Target, a carrier domain-containing protein from Frankiaceae (possibly one domain of it): MGFRDVYEEAVIDAFVRSLADSGAVVTPASDFFLLGGTSVLGAQLVASLRQALPVKVTIRDLFRARSAGALADVLRARAVQP

Starting antibody Fv: VH: QVQLQQPGTDLVKPGASVKLSCKASGYTFTNHRMHWVKQRPGQGLEWIGNINAFNGETNQNEKFKNKATLTVDKSSSTAYMHLSSLTSEDSAVYYCAIDLDGVAYWGQGTTLTVSS VL: DIVMTQSQKFMSTSVGDRVSVTCKASQNVNNYLAWYQQKPGQSPKALIYSASSRQSGVPDRFTGSGSGTDFTLTISDVQSEDLTEYFCEQSYPRPYTFGGGTKLEIK

The two are predicted to dock like this:
């Protein structure tokens, strides 16, 4: 991608906010849980994504995808579905 | 088809402000981020920032945080970039651009000339 | 900020030749590398995304390769309309940054 799309940007922003105390650099390959994500931080992340994106977002999506890029891919696929 | 319509030129005086527009059509405006890029002759391309058209949230290049302010108007599917305290260094072509399903689309650019 | 370096500002080539434009990132950008073509007076046109994926409608003679820090755009069987300027761009960390450009000229 020449520019990151709305899904990848929103997920990366949510990772950065949720993991701010870790000091970690977040990339599309970053694993939320390996960088110190918790279920509480994950719930906050999901809530922020629901505010930023026009698609359904669940904590299960985060658990299954783990990385920012993979989560963005799941959410992008939902934008095609009504 | 996807189109990003920008005014071709704008001429302004030093110290003034300008609001550049980018009117989108052919896709769901609120589902994407709008990017803004500056191009000066010989200086190449510089990413200014982007804006989430759904919630108005922005990411900006720190270089431009005190120069450019990005906004959207959902009802008209139009993105705006406000440039303040204009100097000759702001004379450039300004593009809006979008990534739609892996395909990059660019406006034709607005040529801004800052001259006394 | 990641500096994107295109060491050759100008390259001479002939129609029918094979030419390679290089781009070097100052830090790892994984495969978050795009190539653009820009003709005078026009906006950039996307050619390659994700280092090696060709945009829809781009001729097969354009191929991208590389990952990490060293990237190449290869044009096989150069056509007269290919004699213009090419930029690389990284979108891995913000801010996104562009190479200085490489202009292909007729030999």
């Amino acid at each position: 991608m020449g520019f990151r799309d709305v899904y990848e940007e929103a997920v990366i922003d949510a990772f950065v906010r949720s993991l701010a105390d870790s000091g970690a650099v977040v990339t599309p390959a970053s694993d939320f849980f390996l960088l110190g994500g918790t279920s509480v931080l994950g719930a906050q992340l999901v809530a922020s994504l629901r505010q930023a994106l026009p698609v359904k977002v669940t904590i299960r999506d985060l658990f299954r995808a783990r990385s920012a890029g993979a989560l963005a891919d799941v959410l992008r696929a939902r934008a095609v579905q009504p | 088809q996807v189109q990003l319509q920008q005014p071709g030129t704008d001429l302004v005086k030093p110290g003034a402000s300008v609001k550049l527009s980018c009117k989108a059509s052919g896709y769901t405006f609120t589902n994407h981020r709008m990017h803004w890029v500056k191009q000066r002759p010989g200086q190449g391309l510089e990413w200014i920032g982007n804006i989430n058209a759904f919630n108005g949230e922005t990411n900006q290049n720190e270089k431009f945080k005190n120069k450019a302010t990005l906004t959207v108007d959902k009802s008209s599917s139009t993105a705006y970039m406000h440039l303040s305290s204009l100097t000759s260094e702001d004379s450039a072509v300004y593009y809006c651009a979008i990534d739609l399903d892996g395909v990059a689309y660019w406006g034709q650019g607005t040529t801004l000339t800052v001259s006394s | 900020d990641i500096v994107m370096t295109q060491s050759q500002k100008f390259m001479s080539t002939s129609v029918g030749d094979r030419v390679s434009v290089t781009c070097k990132a100052s830090q790892n950008v994984n495969n978050y590398l795009a190539w653009y073509q820009q003709k005078p007076g026009q906006s950039p046109k996307a050619l390659i995304y994700s280092a090696s994926s060709r945009q829809s409608g781009v001729p097969d003679r354009f191929t991208g390769s590389g990952s990490g820090t060293d990237f190449t755009l290869t044009i096989s069987d150069v056509q007269s309309e290919d004699l213009t300027e090419y930029f690389c761009e990284q979108s891995y960390p913000r801010p996104y940054t562009f190479g200085g450009g490489t202009k292909l000229e007729i030999k």

The site comprised the target's N-terminal loop (M1 to D5), the following helix with its acidic E8, E9 and D13, the V25 to A29 loop, and a largely nonpolar patch from Q51 to P54. Binder residues are marked VH or VL, and numbering is sequential along each chain. All structures and binding outcomes here were predicted by computation, and none came from an assay. Each variant was compared with the parent sequence, meaning the best design up to that point.

## VL Y32F

VL Y32F was predicted to be deleterious. The tyrosine had rested against target R4, E8 and P28 and hydrogen-bonded to E8. Phenylalanine lacks the hydroxyl for that bond, a plausible cause, although the variant could not be modelled reliably enough to check.

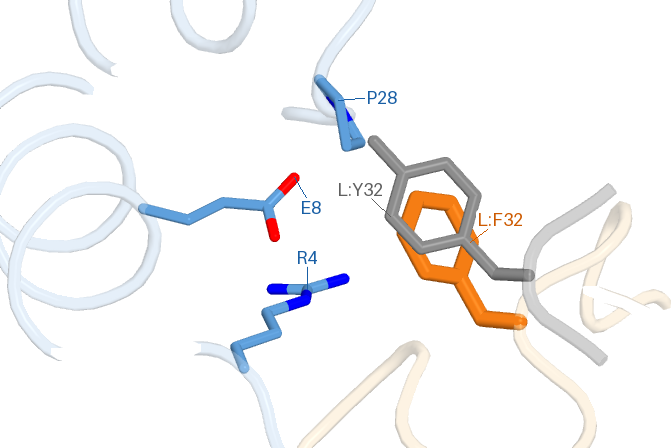
VL Y32F is shown with target R4, E8 and P28, with the old side chain gray, the new one orange and target residues blue. Here and below, any dashes link polar atoms that lie close in one sampled model; the description keeps to bonds found in a majority of the models.

## VL Y49F

Predicted binding was essentially unchanged by VL Y49F, which was not kept. Either ring at this framework position lay against target M1, suggesting that the hydroxyl added little.

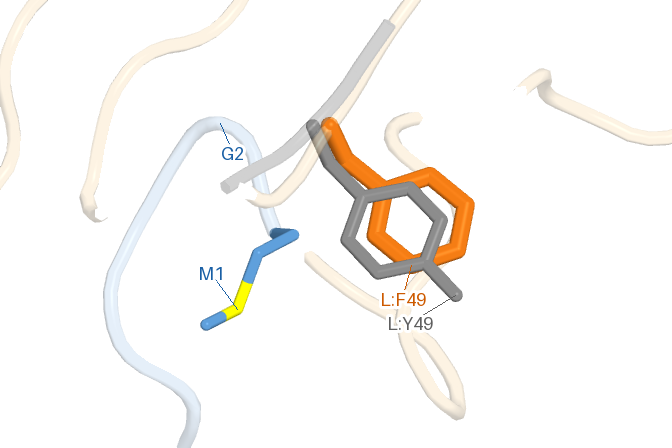
VL Y49F is shown with target M1 and G2.

## VL P93H

VL P93H was predicted to be neutral and was set aside. The CDR-L3 proline had only grazed target R4, whereas histidine reached target V25. The backbone hydrogen bond from VL S91 to target R4 disappeared, perhaps cancelling that gain.

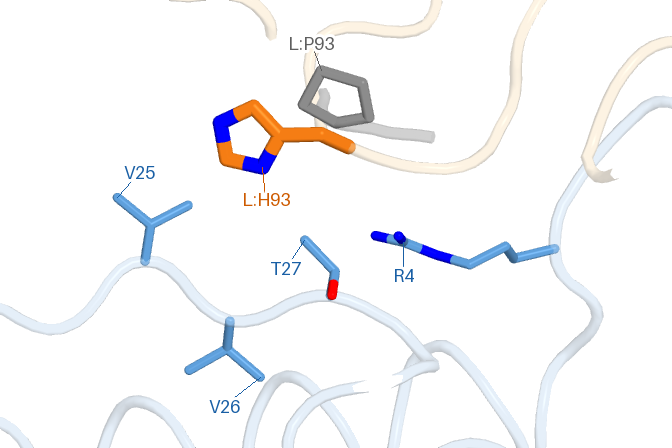
VL P93H is shown with target R4, V25, V26 and T27.

## VH R33Y and VH E57N

Together, VH R33Y and VH E57N were expected to help, and both entered the parent sequence. In CDR-H1, tyrosine gave up arginine's salt bridge to target D13, but kept the packing against V6 and E9, reached D5 and hydrogen-bonded to E9. In CDR-H2, asparagine made no stable contact, giving up a salt bridge to target R17 but removing a negative charge near D13.

Nearby, VH N31 gained hydrogen bonds to target Y7 and A79, while VH N50 lost its bond to target E9. Better packing and less repulsion could each explain the result, and neither mutation was tested alone.

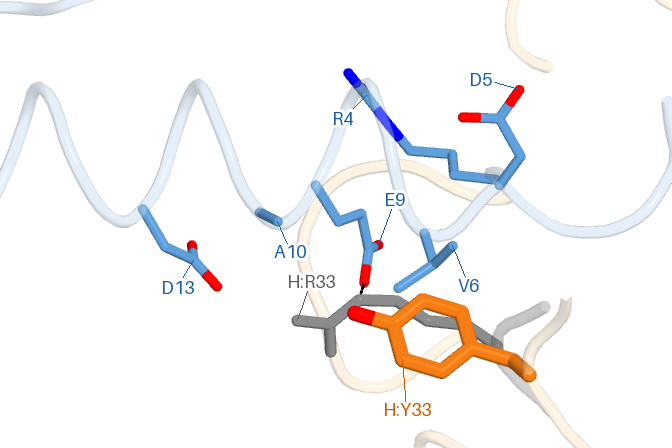
VH R33Y is shown with target D5, V6, E9 and D13 among the surrounding residues.

## VH A97F and VL Y49M

Combining VH A97F with VL Y49M left predicted binding about the same, and neither was retained. The alanine had touched target F3 and the tyrosine target M1, but neither replacement held a steady contact. VH W47 and VH D99 also lost contacts with the target's N-terminal loop, while VL Y32 regained target P28. The contacts did not explain why these losses cost so little.

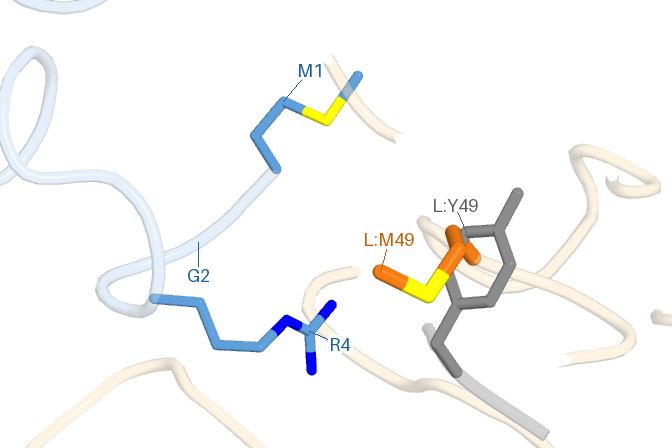
VL Y49M is shown with target M1, G2 and R4.

## VH N31G

The VH N31G variant was expected to be a weaker binder and was dropped. This CDR-H1 asparagine had packed against target P54 and formed hydrogen bonds with Y7 and the backbone of A79. Glycine only brushed the surface. The missing side chain, and possibly a looser loop, could account for the result.

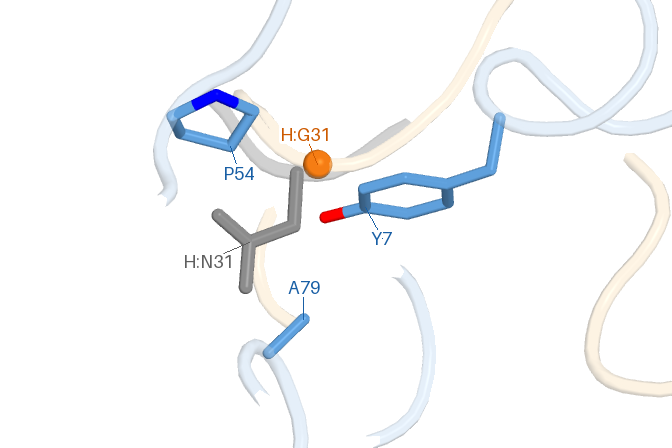
VH N31G is shown with target Y7, P54 and A79.

## VH G102N and VL Y92W

The pairing of VH G102N and VL Y92W was computed to be favorable, and both were carried forward. In CDR-L3, tyrosine had leaned on target R4. Tryptophan spread over target I12, T27 and P28 and bonded to R4 through its backbone. VH position 102, in CDR-H3, hardly met target M1 with either residue. The broader indole ring offered the more visible explanation, but its contribution was not isolated.

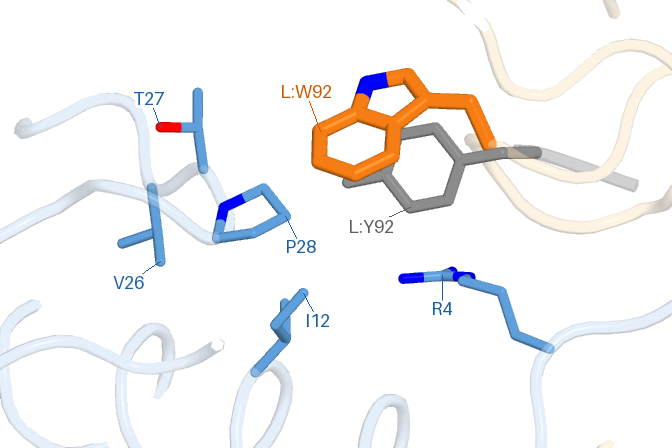
VL Y92W is shown with target R4, I12, V26, T27 and P28.

## VH D99N and VH N102G

With VH D99N and the reversion VH N102G, predicted binding was weaker, so the parent sequence stood. Asparagine at VH 99 kept aspartate's contact with target M1 and its bond to the F3 backbone. It gained target R4 and D5 but lost the F3 packing and the bond to G2. VH N31 also lost its hydrogen bonds. Although VH 102 remained at the margin of target M1, either mutation could have been responsible.

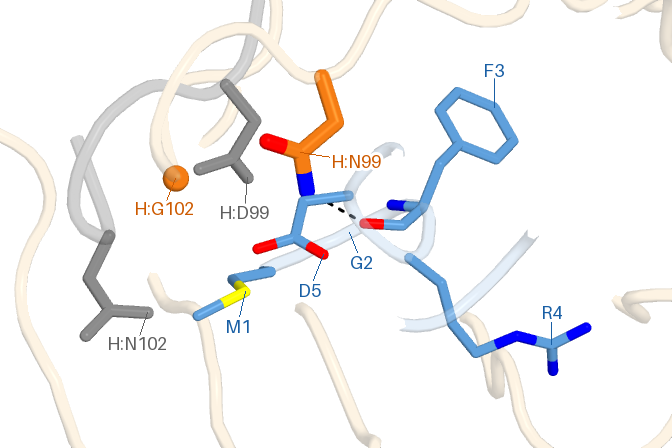
VH D99N and VH N102G are shown with target M1 through D5.

## VH F54L

VH F54L was predicted to be beneficial and joined the parent sequence. The smaller CDR-H2 side chain stayed on target A52 and L53 but released P54. Elsewhere, VH Y33 traded target D5 for A10 and a hydrogen bond to D13, VH N50 bonded to target E9 again, and VH N31 lost its hydrogen bonds. Leucine may have let VH settle better against the acidic helix.

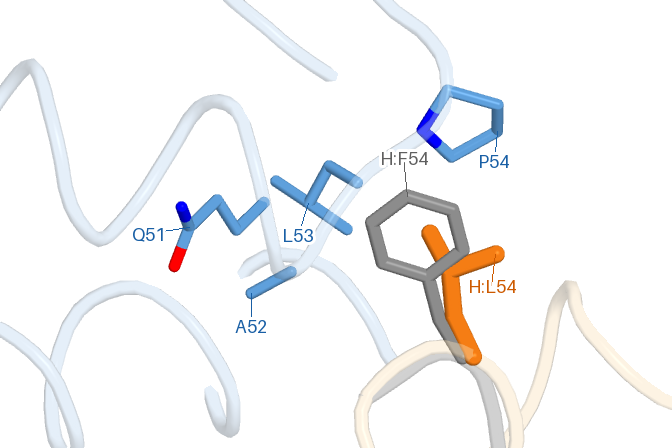
VH F54L is shown with target Q51 through P54, with the old binder laid onto the new pose.

## VH N59D and VL S91G

VH N59D with VL S91G was expected to hurt, and the pair was discarded. The CDR-H2 asparagine had hydrogen-bonded to target D13, whereas aspartate scarcely touched it, plausibly because carboxylates repel each other. Glycine at VL 91 preserved the backbone bond to target R4, though added flexibility there may also have carried a cost.

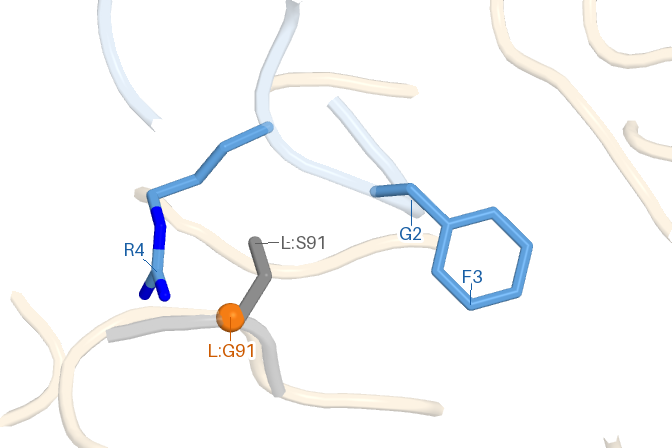
VL S91G is shown with target G2, F3 and R4.

## VH N31G and VH N52F

Predicted binding was far weaker with VH N31G and VH N52F, and neither was kept. Phenylalanine replaced a hydrogen bond to the target A52 backbone with packing against V6 and P54. VH L54 slipped off target A52, and VH Y33 lost target A10 and its bond to D13. VH N31 was already marginal in this parent sequence, which pointed toward the bulky ring as a cause, but VH N31G had also been unfavorable alone.

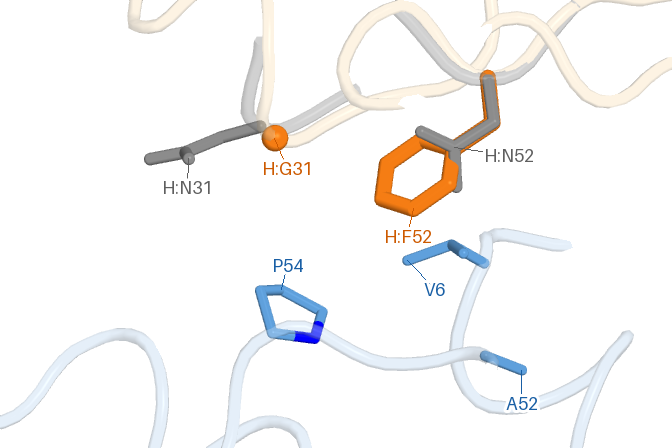
VH N52F and VH N31G are shown with target V6, A52 and P54, with the old binder laid onto the new pose.

## VH D99N and VL P93V

The variant carrying VH D99N and VL P93V was expected to be a stronger binder and became the parent sequence. Aspartate had by now contacted only target M1, and asparagine added D5 and a hydrogen bond to the F3 backbone. Valine settled against target V25 and T27, which proline had merely skimmed. VH A104 also reached target M1, and VL S91 bonded to the target G2 backbone.

A neutral amide may sit more easily beside the target's acidic D5. However, VH D99N had earlier been part of an unfavorable pair, so the accompanying mutation or the changed background probably mattered.

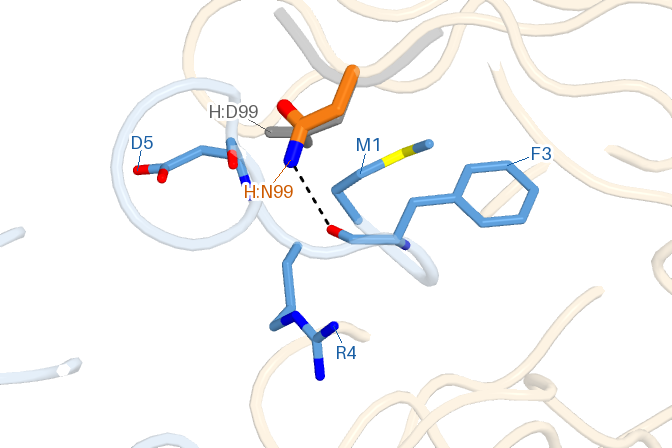
VH D99N is shown with target M1, F3, R4 and D5.

## VH L54F and VL Y32D

VH L54F plus VL Y32D was computed to be unfavorable and was not adopted. Phenylalanine added target Q51 and P54 to leucine's contacts. In CDR-L1, aspartate lost tyrosine's packing against target R4, E8 and P28 and put a negative charge beside E8 in place of a hydrogen bond. Given the earlier single mutations at these positions, both probably contributed.

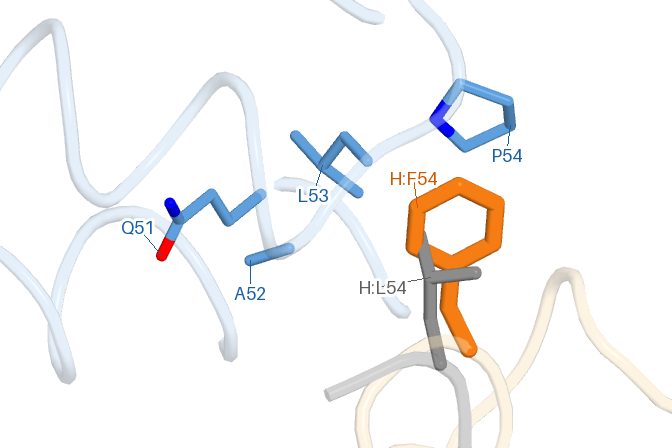
VH L54F is shown with target Q51, A52, L53 and P54.

## VH L54V and VH A97P

VH L54V and VH A97P were jointly predicted to be deleterious, leaving the parent sequence in place. Valine held target A52 but no longer reached L53. Proline touched target F3 as alanine had, while VL Y36 lost its packing against target G2. Valine may have been too short, or proline may have strained the base of CDR-H3.

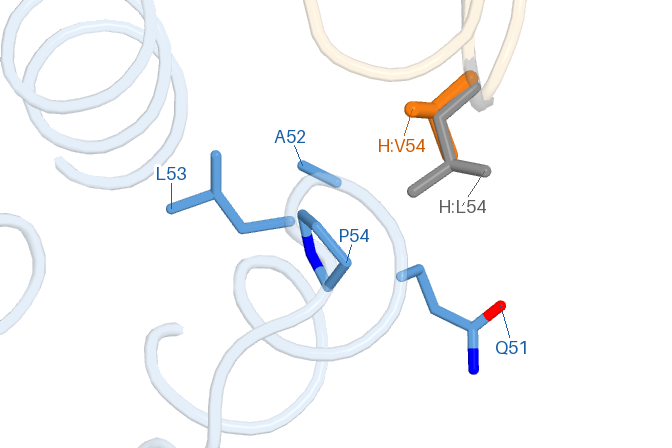
VH L54V is shown with target Q51, A52, L53 and P54.

## VH T58D and VL V93I

VH T58D with VL V93I was predicted to be neutral and was not carried forward. Isoleucine covered target V25 and T27 just as valine had. The backbone hydrogen bond from VH 58 to target R17 was lost, as was the bond from VL S91 to target G2. The contacts revealed no compensating gain.

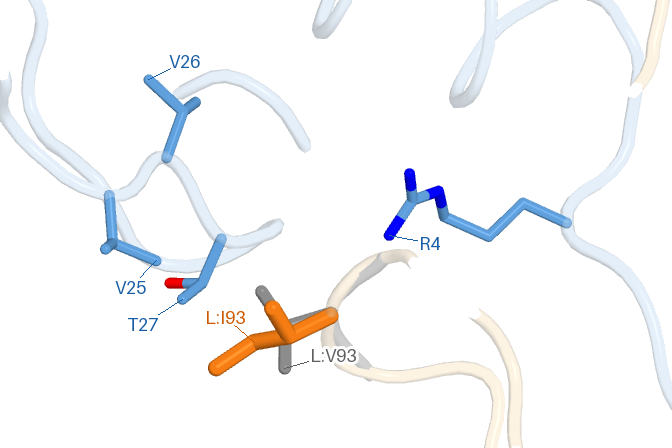
VL V93I is shown with target R4, V25, V26 and T27.

## Final design and target preferences

The best design carried VH R33Y, F54L, E57N, D99N and G102N, with VL Y92W and P93V. Its predicted binding was far stronger than that of the starting Fv, and its interface was modelled with confidence.

Final sequence: VH: QVQLQQPGTDLVKPGASVKLSCKASGYTFTNHYMHWVKQRPGQGLEWIGNINALNGNTNQNEKFKNKATLTVDKSSSTAYMHLSSLTSEDSAVYYCAINLDNVAYWGQGTTLTVSS VL: DIVMTQSQKFMSTSVGDRVSVTCKASQNVNNYLAWYQQKPGQSPKALIYSASSRQSGVPDRFTGSGSGTDFTLTISDVQSEDLTEYFCEQSWVRPYTFGGGTKLEIK

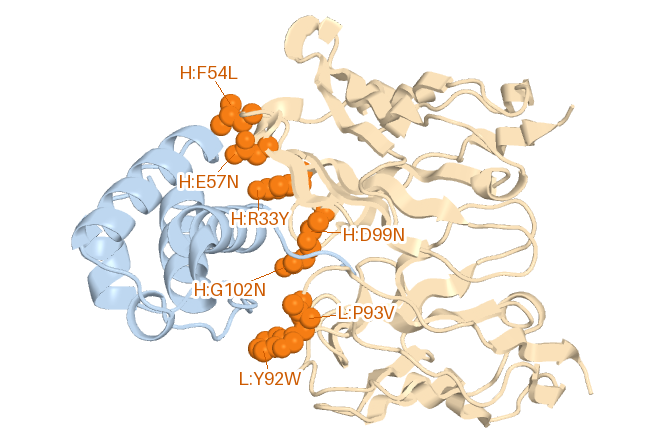
The final complex is shown with the target pale blue, the binder pale orange and side chains that differ from the start as orange spheres.

The predictions favored a binder that enclosed the target's N-terminal loop between its chains, with VH H35, W47, A97 and W106 and VL Y96 around target F3. Near the target's acidic residues, they favored neutral hydrogen-bonding side chains: tyrosine at VL 32 and VH 33, and asparagine at VH 59 and, depending on context, VH 99. VL R94 supplied salt bridges to target E9 and D13.

At the target's V25 to A29 loop, the favored design used tryptophan at VL 92 and a branched nonpolar residue at VL 93. At target A52 and L53, it used leucine at VH 54 and a backbone-binding asparagine at VH 52. Many of these preferences rested on paired mutations and remained tentative. The predictions argued against acidic residues facing target E8 or D13, loss of the VL Y32 hydroxyl, glycine at VH 31, and phenylalanine at VH 52 or 54.